Engineer: How does a helical binder grip a surface made largely of polar strands and loops, where hydrogen bonds must compete with water? The target is a lactococcin 972 family bacteriocin from Agathobacter rectalis.

Target sequence: MMGLKGKLGTALLSASMLGMLIGTPVQAASSVSGKINSSTCSGSVSYAYAPGGACNGIQAKTIFGNGGTLKVKATVYYKVNGKSYTNQASDSSRGGGVSAIARNKDFGNVYGGTGWHYIKSGAYTWENNTKIGTTW

Starting binder: NKSKISEEDIKEFIEDMKQEIEEFKRSLKNLAEQKDKLSEEEFKKRLRYILFYFLIDTIDIIKSFFDKISQ

This is the structural model for those sequences.
Amino acid sequence: MMGLKGKLGTALLSASMLGMLIGTPVQAASSVSGKINSSTCSGSVSYAYAPGGACNGIQAKTIFGNGGTLKVKATVYYKVNGKSYTNQASDSSRGGGVSAIARNKDFGNVYGGTGWHYIKSGAYTWENNTKIGTTW
Amino acid sequence: NKSKISEEDIKEFIEDMKQEIEEFKRSLKNLAEQKDKLSEEEFKKRLRYILFYFLIDTIDIIKSFFDKISQ
Repeated sequence: MMGLKGKLGTALLSASMLGMLIGTPVQAASSVSGKINSSTCSGSVSYAYAPGGACNGIQAKTIFGNGGTLKVKATVYYKVNGKSYTNQASDSSRGGGVSAIARNKDFGNVYGGTGWHYIKSGAYTWENNTKIGTTW
Repeated sequence: NKSKISEEDIKEFIEDMKQEIEEFKRSLKNLAEQKDKLSEEEFKKRLRYILFYFLIDTIDIIKSFFDKISQ
């Protein structure tokens, strides 16, 4: 099982893993970064887990240390009896980071997810998407 | 300097709660439709799962709103 439990360390290793994710055509990576006025900003998506360690959701994060209006939306894709569903969670913050977790609430099997990431800081706007697993 | 509650913050809270309730209702409907295919034990397990995450998600939405009005 490829459950990415406790995965802050996995995020730090994602430079070595980006080659695998970047090789997926037309698909967003599980982590994206950019610059706003020479300062780094980022968005990421990862699997989330129930107590007991089973994957049951998708966490998305938007980070920009200088702050502004930060928004995030997580979408989880899961199956119940062969039929696909999505759930979403979103949040916003005026600080330097924001996250949300969308969970499979049907006792289904998570197979992927997406993050939507938005930052407005002064006159600058940054918007991007992330993806993990299969989302079609 | 913007610790003031905005109409946008209230609107976000309402929309998040509406979405959470719709997801909860859909999950309960899906479980009820499968009752005849599940043992009583498995049905109760899945019901507890649905109720637990409805509570957790509701608490998260309320906490996010309280954090915004407390800034």

Analyst: It lays two helices across that surface, meeting exposed backbone, charged side chains and a few aromatic rings. All structures and binding outcomes here are model predictions, with nothing measured. Each trial alters the parent, the best binder so far.

Engineer: What comes of D9N in the first helix with R46V and S64T in the second?

Analyst: They are predicted to be very harmful. In the parent, D9 pairs with target R94, R46 rests against target F107, and S64 hydrogen-bonds to target D91. The variant has no reliable placement, so the cause is unclear.

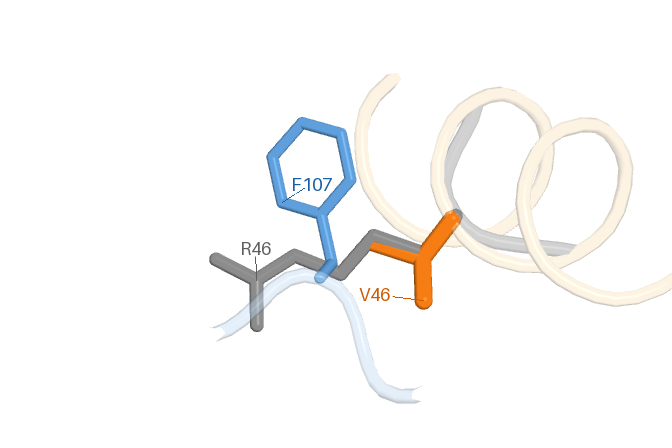
R46V near target F107, overlaid on the parent's pose, with the old side chain gray, the new orange and target residues blue. Dashes in these pictures mark polar contacts in a single prediction; a bond that most other predictions lack is treated as absent in the text.

Engineer: And F24T with Q34I, both in the first helix?

Analyst: This pair is predicted to be helpful and enters the parent. F24 had no stable contact, while T24 grazes target K105; I34 gives up Q34's faint touch on target V80 and N81. Such marginal contacts do not explain the gain.

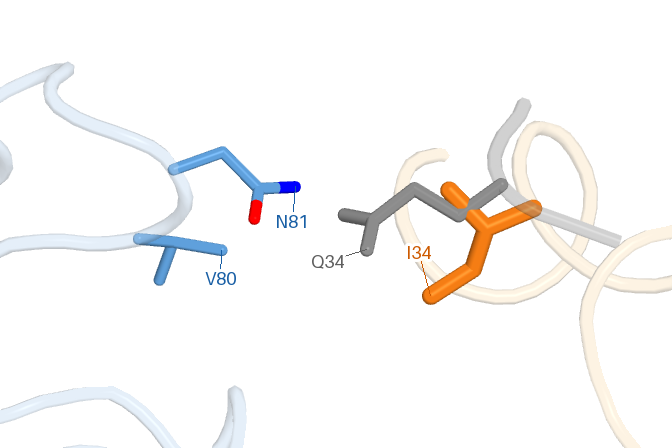
Q34I with target V80 and N81.

Engineer: What about E23N, midway along the first helix?

Analyst: It is predicted to be severely harmful. E23 lies against target N87, hydrogen-bonds to the Q88 backbone and forms a salt bridge with K105. The shorter, neutral asparagine keeps only the N87 contact, and a new bond from binder D16 to target S90 does not compensate.

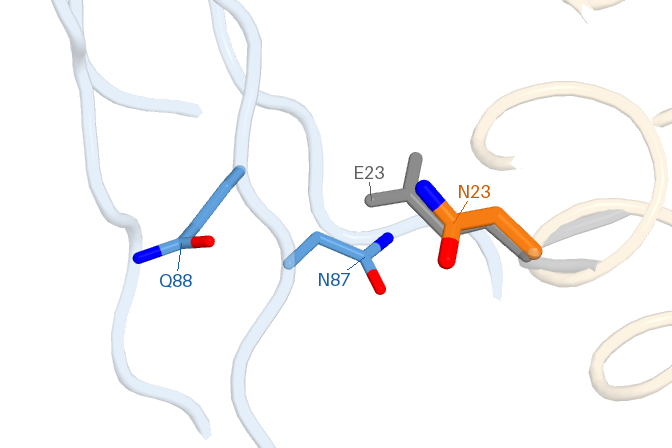
E23N with target N87 and Q88, the old binder overlaid on the new pose.

Engineer: Suppose the first helix takes S27E and the second K45W?

Analyst: That is predicted to be highly harmful. S27 contacted target K105 and hydrogen-bonded to D106, while K45 leaned on target F107. Glutamate might repel D106, or tryptophan might crowd F107, but without a dependable pose both are guesses.

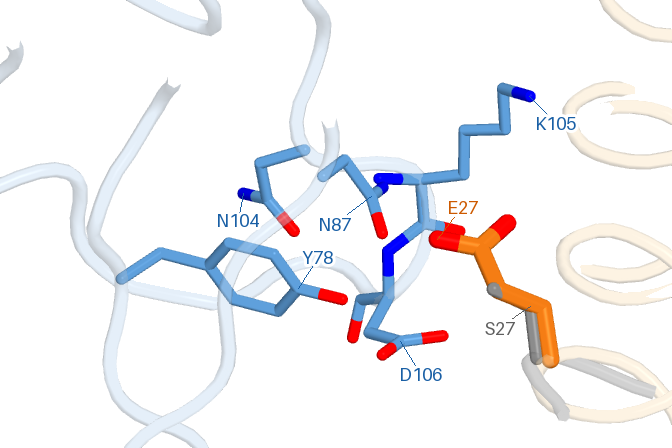
S27E overlaid on the parent's pose, with target Y78, N87, N104, K105 and D106.

Engineer: How does E23Q fare alongside K45A?

Analyst: The combination is predicted to be harmless, with no gain, so the parent stays. Q23 loses the salt bridge to target K105 but keeps N87 and the Q88 backbone bond. Glutamine is as long as glutamate, suggesting that reach matters more than charge. A45 only brushes target F107, apparently at little cost.

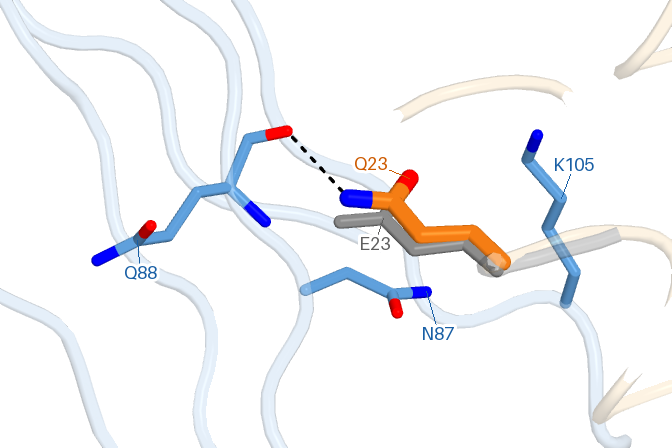
E23Q with target N87, Q88 and K105.

Engineer: What happens with R46L and I50E in the second helix?

Analyst: Together they are predicted to be very harmful. R46 lay against target F107, and I50 just reached target K105. No trustworthy pose emerges. Glutamate could in principle pair with that lysine, but a nearby opposite charge guarantees nothing.

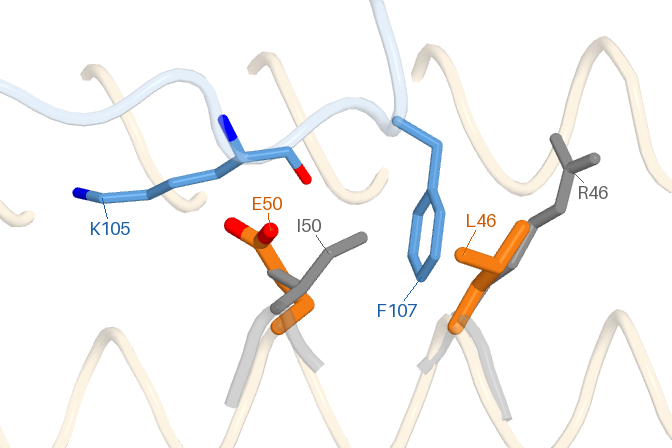
R46L and I50E overlaid on the parent's pose, with target K105 and F107.

Engineer: And R46K, Y49P and I50L in that same stretch?

Analyst: These are predicted to be strongly harmful. Y49 hydrogen-bonded to target N56 and packed against K105 and F107; proline retains only F107. K46 has less contact with that ring than arginine did, and L50 merely skims K105 and F107. Proline may also distort the helix, though its share of the damage is not isolated.

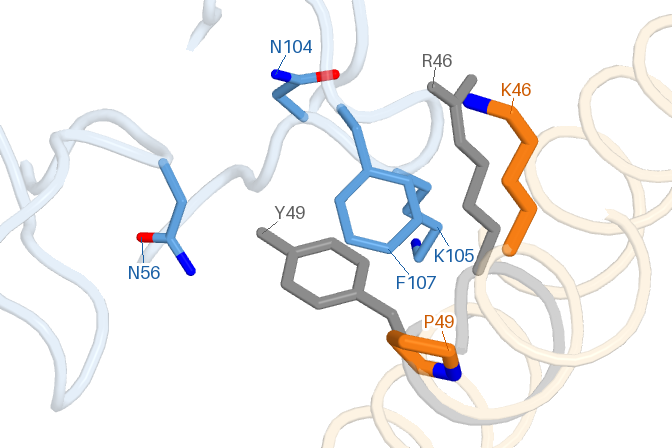
Y49P and R46K with target N56, N104, K105 and F107.

Engineer: What do E8F, E12A and E23H do to the first helix?

Analyst: They are predicted to be severely harmful. E8 paired with target K71, E12 bonded to target S92 despite lying near negative D91, and E23 engaged target N87, Q88 and K105. The variant's placement is too uncertain to tell which replacement matters.

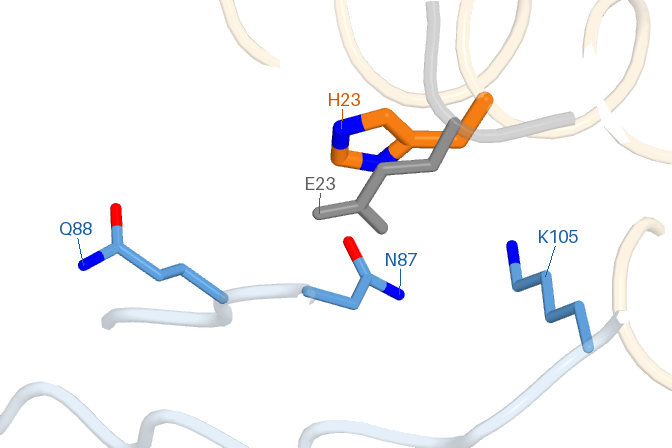
E23H with target N87, Q88 and K105.

Engineer: How about R26Q in the first helix with K45G in the second?

Analyst: The pair is predicted to be harmful, though less drastically. R26 hydrogen-bonded to target Y78, N87 and the T86 backbone while resting on Y85. Glutamine, shorter and with fewer donors, keeps only Y85. G45 hardly reaches target F107, and binder N30 gains a bond to target D106. The lost arginine network is a plausible cause, but glycine may also weaken the helix.

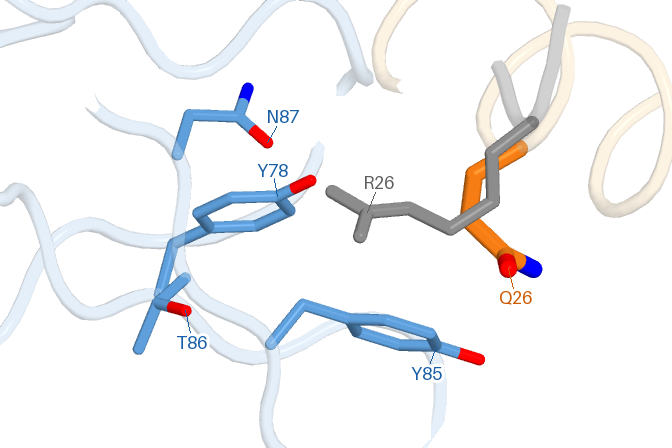
R26Q with target Y78, Y85, T86 and N87.

Engineer: What of E12Q with K45Y?

Analyst: This is predicted to be very harmful. Q12 bonds to target S90 in place of E12's bonds to the S92 side chain and backbone. Y45 still contacts target F107. Removing the charge near target D91 looks attractive, but the lost bonds or the bulkier tyrosine may outweigh it.

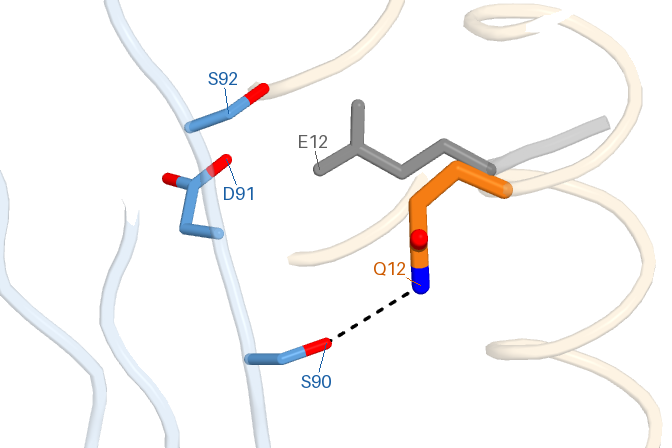
E12Q with target S90, D91 and S92.

Engineer: And E23D alone, which conserves the charge?

Analyst: It is predicted to be highly harmful. Like asparagine, aspartate keeps target N87 but loses Q88 and K105, while binder D16 picks up target S90. Both short side chains fare badly where glutamine is tolerated, implying that reaching the Q88 backbone is what counts.

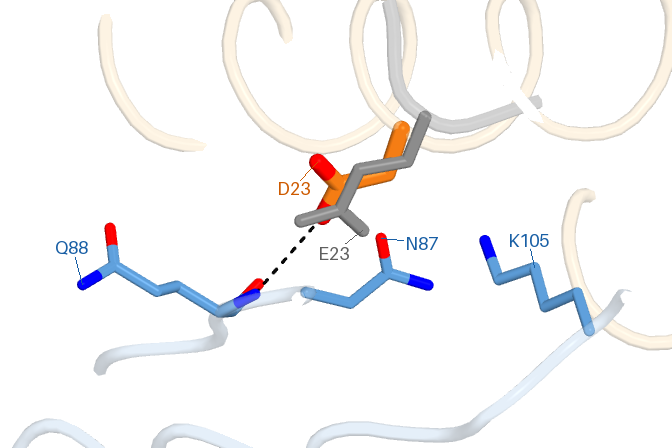
E23D with target N87, Q88 and K105.

Engineer: What does D67R do, near the end of the second helix?

Analyst: Arginine there is predicted to be helpful, and joins the parent. D67 had no lasting contact, whereas R67 forms a salt bridge with target D91 and a hydrogen bond to the S92 backbone. Binder E12 loses its own bond to that backbone and its close approach to D91. A long, positive donor seems well suited to this acidic spot.

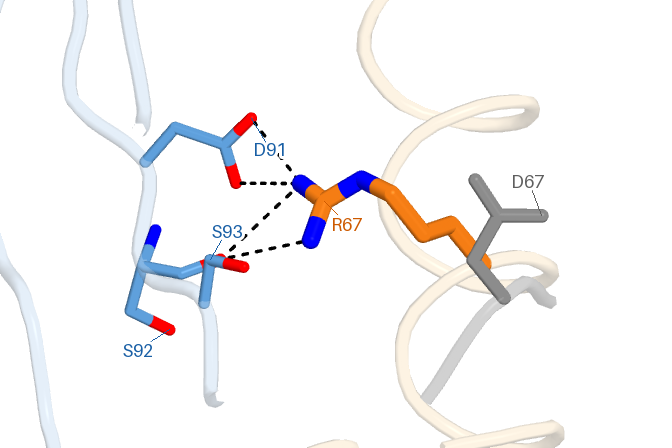
D67R with target D91, S92 and S93.

Engineer: What about E23Q with K35A in the first helix and L55I in the second?

Analyst: The set is predicted to be harmless and leaves the parent in place. Q23 again holds target N87 and Q88 without the K105 salt bridge. Binder positions 35 and 55 make no consistent target contact before or after.

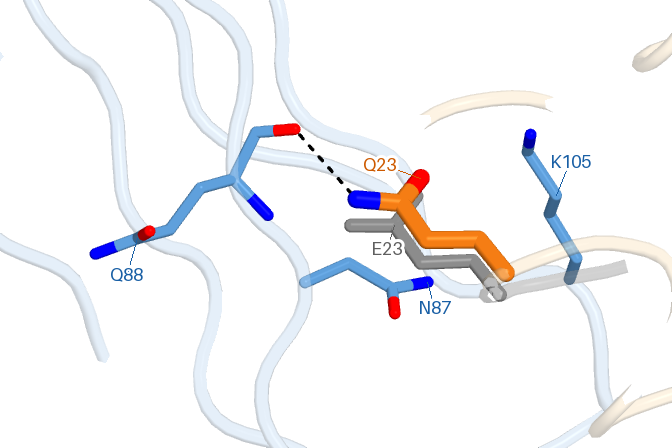
E23Q with target N87, Q88 and K105.

Engineer: And Q19L by itself, in the first helix?

Analyst: It is predicted to be harmless, and is not adopted. Leucine cannot make Q19's hydrogen bond to the target's Q88 backbone, but still packs against that residue. Packing appears sufficient here.

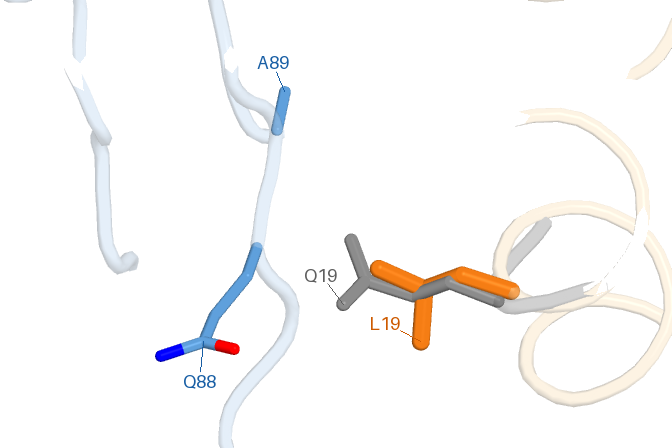
Q19L with target Q88 and A89.

Engineer: How does S6T, in the opening loop, go with E23Q?

Analyst: Predicted to be harmless, the pair does not displace the parent. Neither serine nor threonine engages the target steadily, and Q23 retains E23's contacts except the one to target K105.

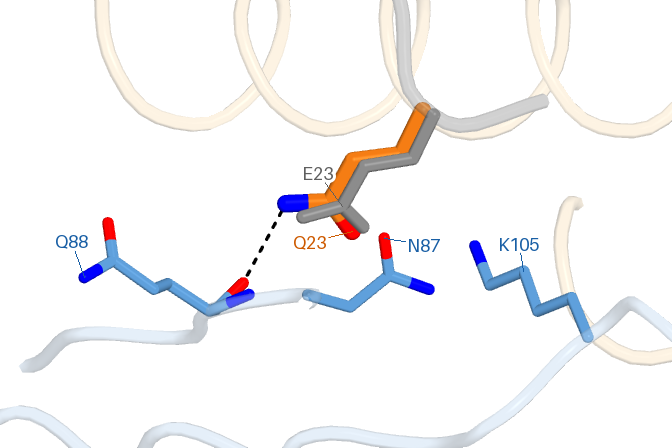
E23Q with target N87, Q88 and K105.

Engineer: And E23Q with R48L in the second helix?

Analyst: This too is predicted to be harmless, and the parent stands. Q23 behaves as before, and binder position 48 has no regular contact either way. Binder Y49 loses a bond to the target's N104 backbone without evident cost.

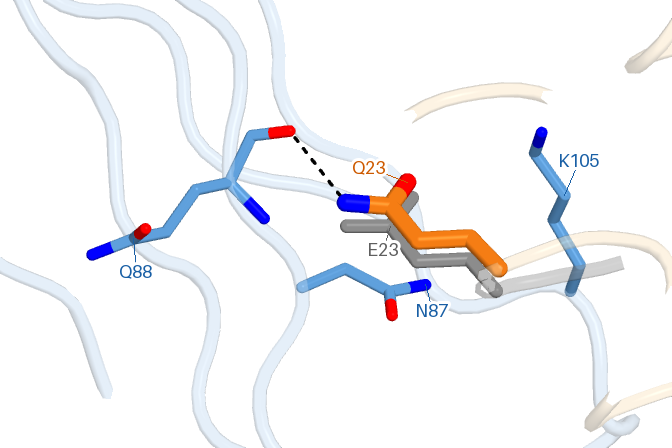
E23Q with target N87, Q88 and K105.

Engineer: What follows from D16V and S27N in the first helix plus D57E in the second?

Analyst: The trio is predicted to be severely harmful. D16 grazed target S90, S27 bonded to target D106, and D57 paired with target K105. Longer side chains at 27 and 57 might spoil that geometry, but no credible pose is available to check.

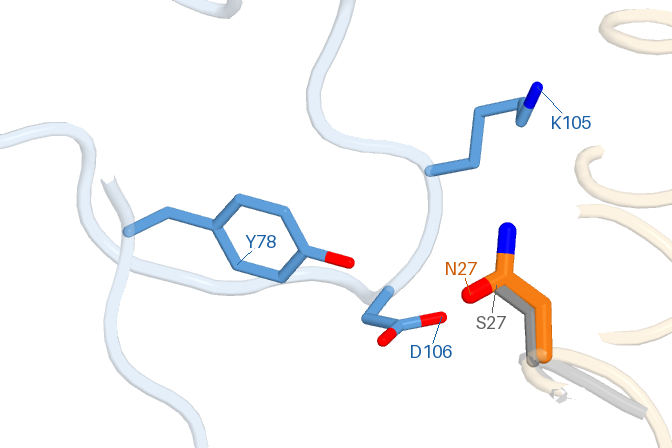
S27N overlaid on the parent's pose, with target Y78, K105 and D106.

Engineer: What about S6T, D16N and Q19L together?

Analyst: They are predicted to be helpful, and all are kept. Where D16 scarcely met target S90, N16 hydrogen-bonds to both its side chain and backbone, plausibly because an amide can donate as well as accept. L19 rests on target Q88, and T6 has no steady contact. Binder D9 regains its salt bridge to target R94, and E12 returns to the S92 backbone, close to D91. Earlier trials with S6T or Q19L changed little, which points toward D16N, though it is never tried alone.

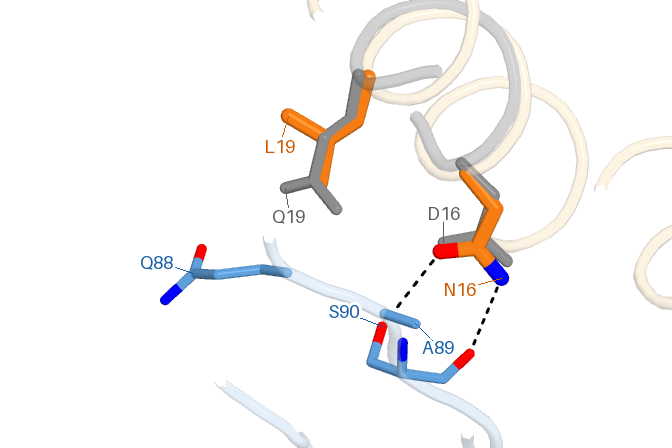
Q19L and D16N with target Q88, A89 and S90.

Engineer: Which design is best overall?

Analyst: That one, carrying S6T, D16N, Q19L, F24T, Q34I and D67R. It is predicted to bind far better than the start, with a confidently modelled interface.

Final binder: NKSKITEEDIKEFIENMKLEIEETKRSLKNLAEIKDKLSEEEFKKRLRYILFYFLIDTIDIIKSFFRKISQ

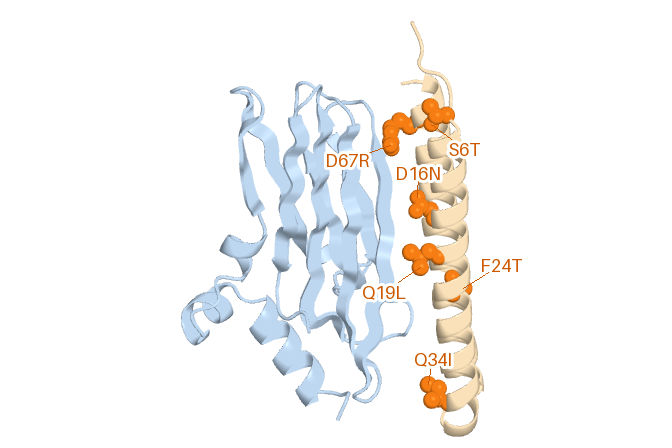
The final complex, target pale blue and binder pale orange, with side chains that differ from the start as orange spheres.

Engineer: So what does this target want from a binder?

Analyst: The predictions favor polar side chains that reach its exposed backbone. On the binder's first helix, that means glutamate or glutamine at 23 for target Q88, and probably asparagine at 16 for S90, glutamate at 12 for S92 and arginine at 26 for T86, Y78 and N87. Position 19 accepts leucine or glutamine.

On the second helix, they favor arginine at 67, which joins K68 at target D91. The best design also keeps binder R46 and Y49 against target F107, Y53 against R103, E20 and D57 paired with K105, and a small S27 bonded to D106, though none is tested singly.

The clearest thing to avoid is shortening position 23, even with its charge intact. Evidence from combined substitutions also cautions against proline at 49, aromatic bulk at 45, larger residues at 27 and replacing R46.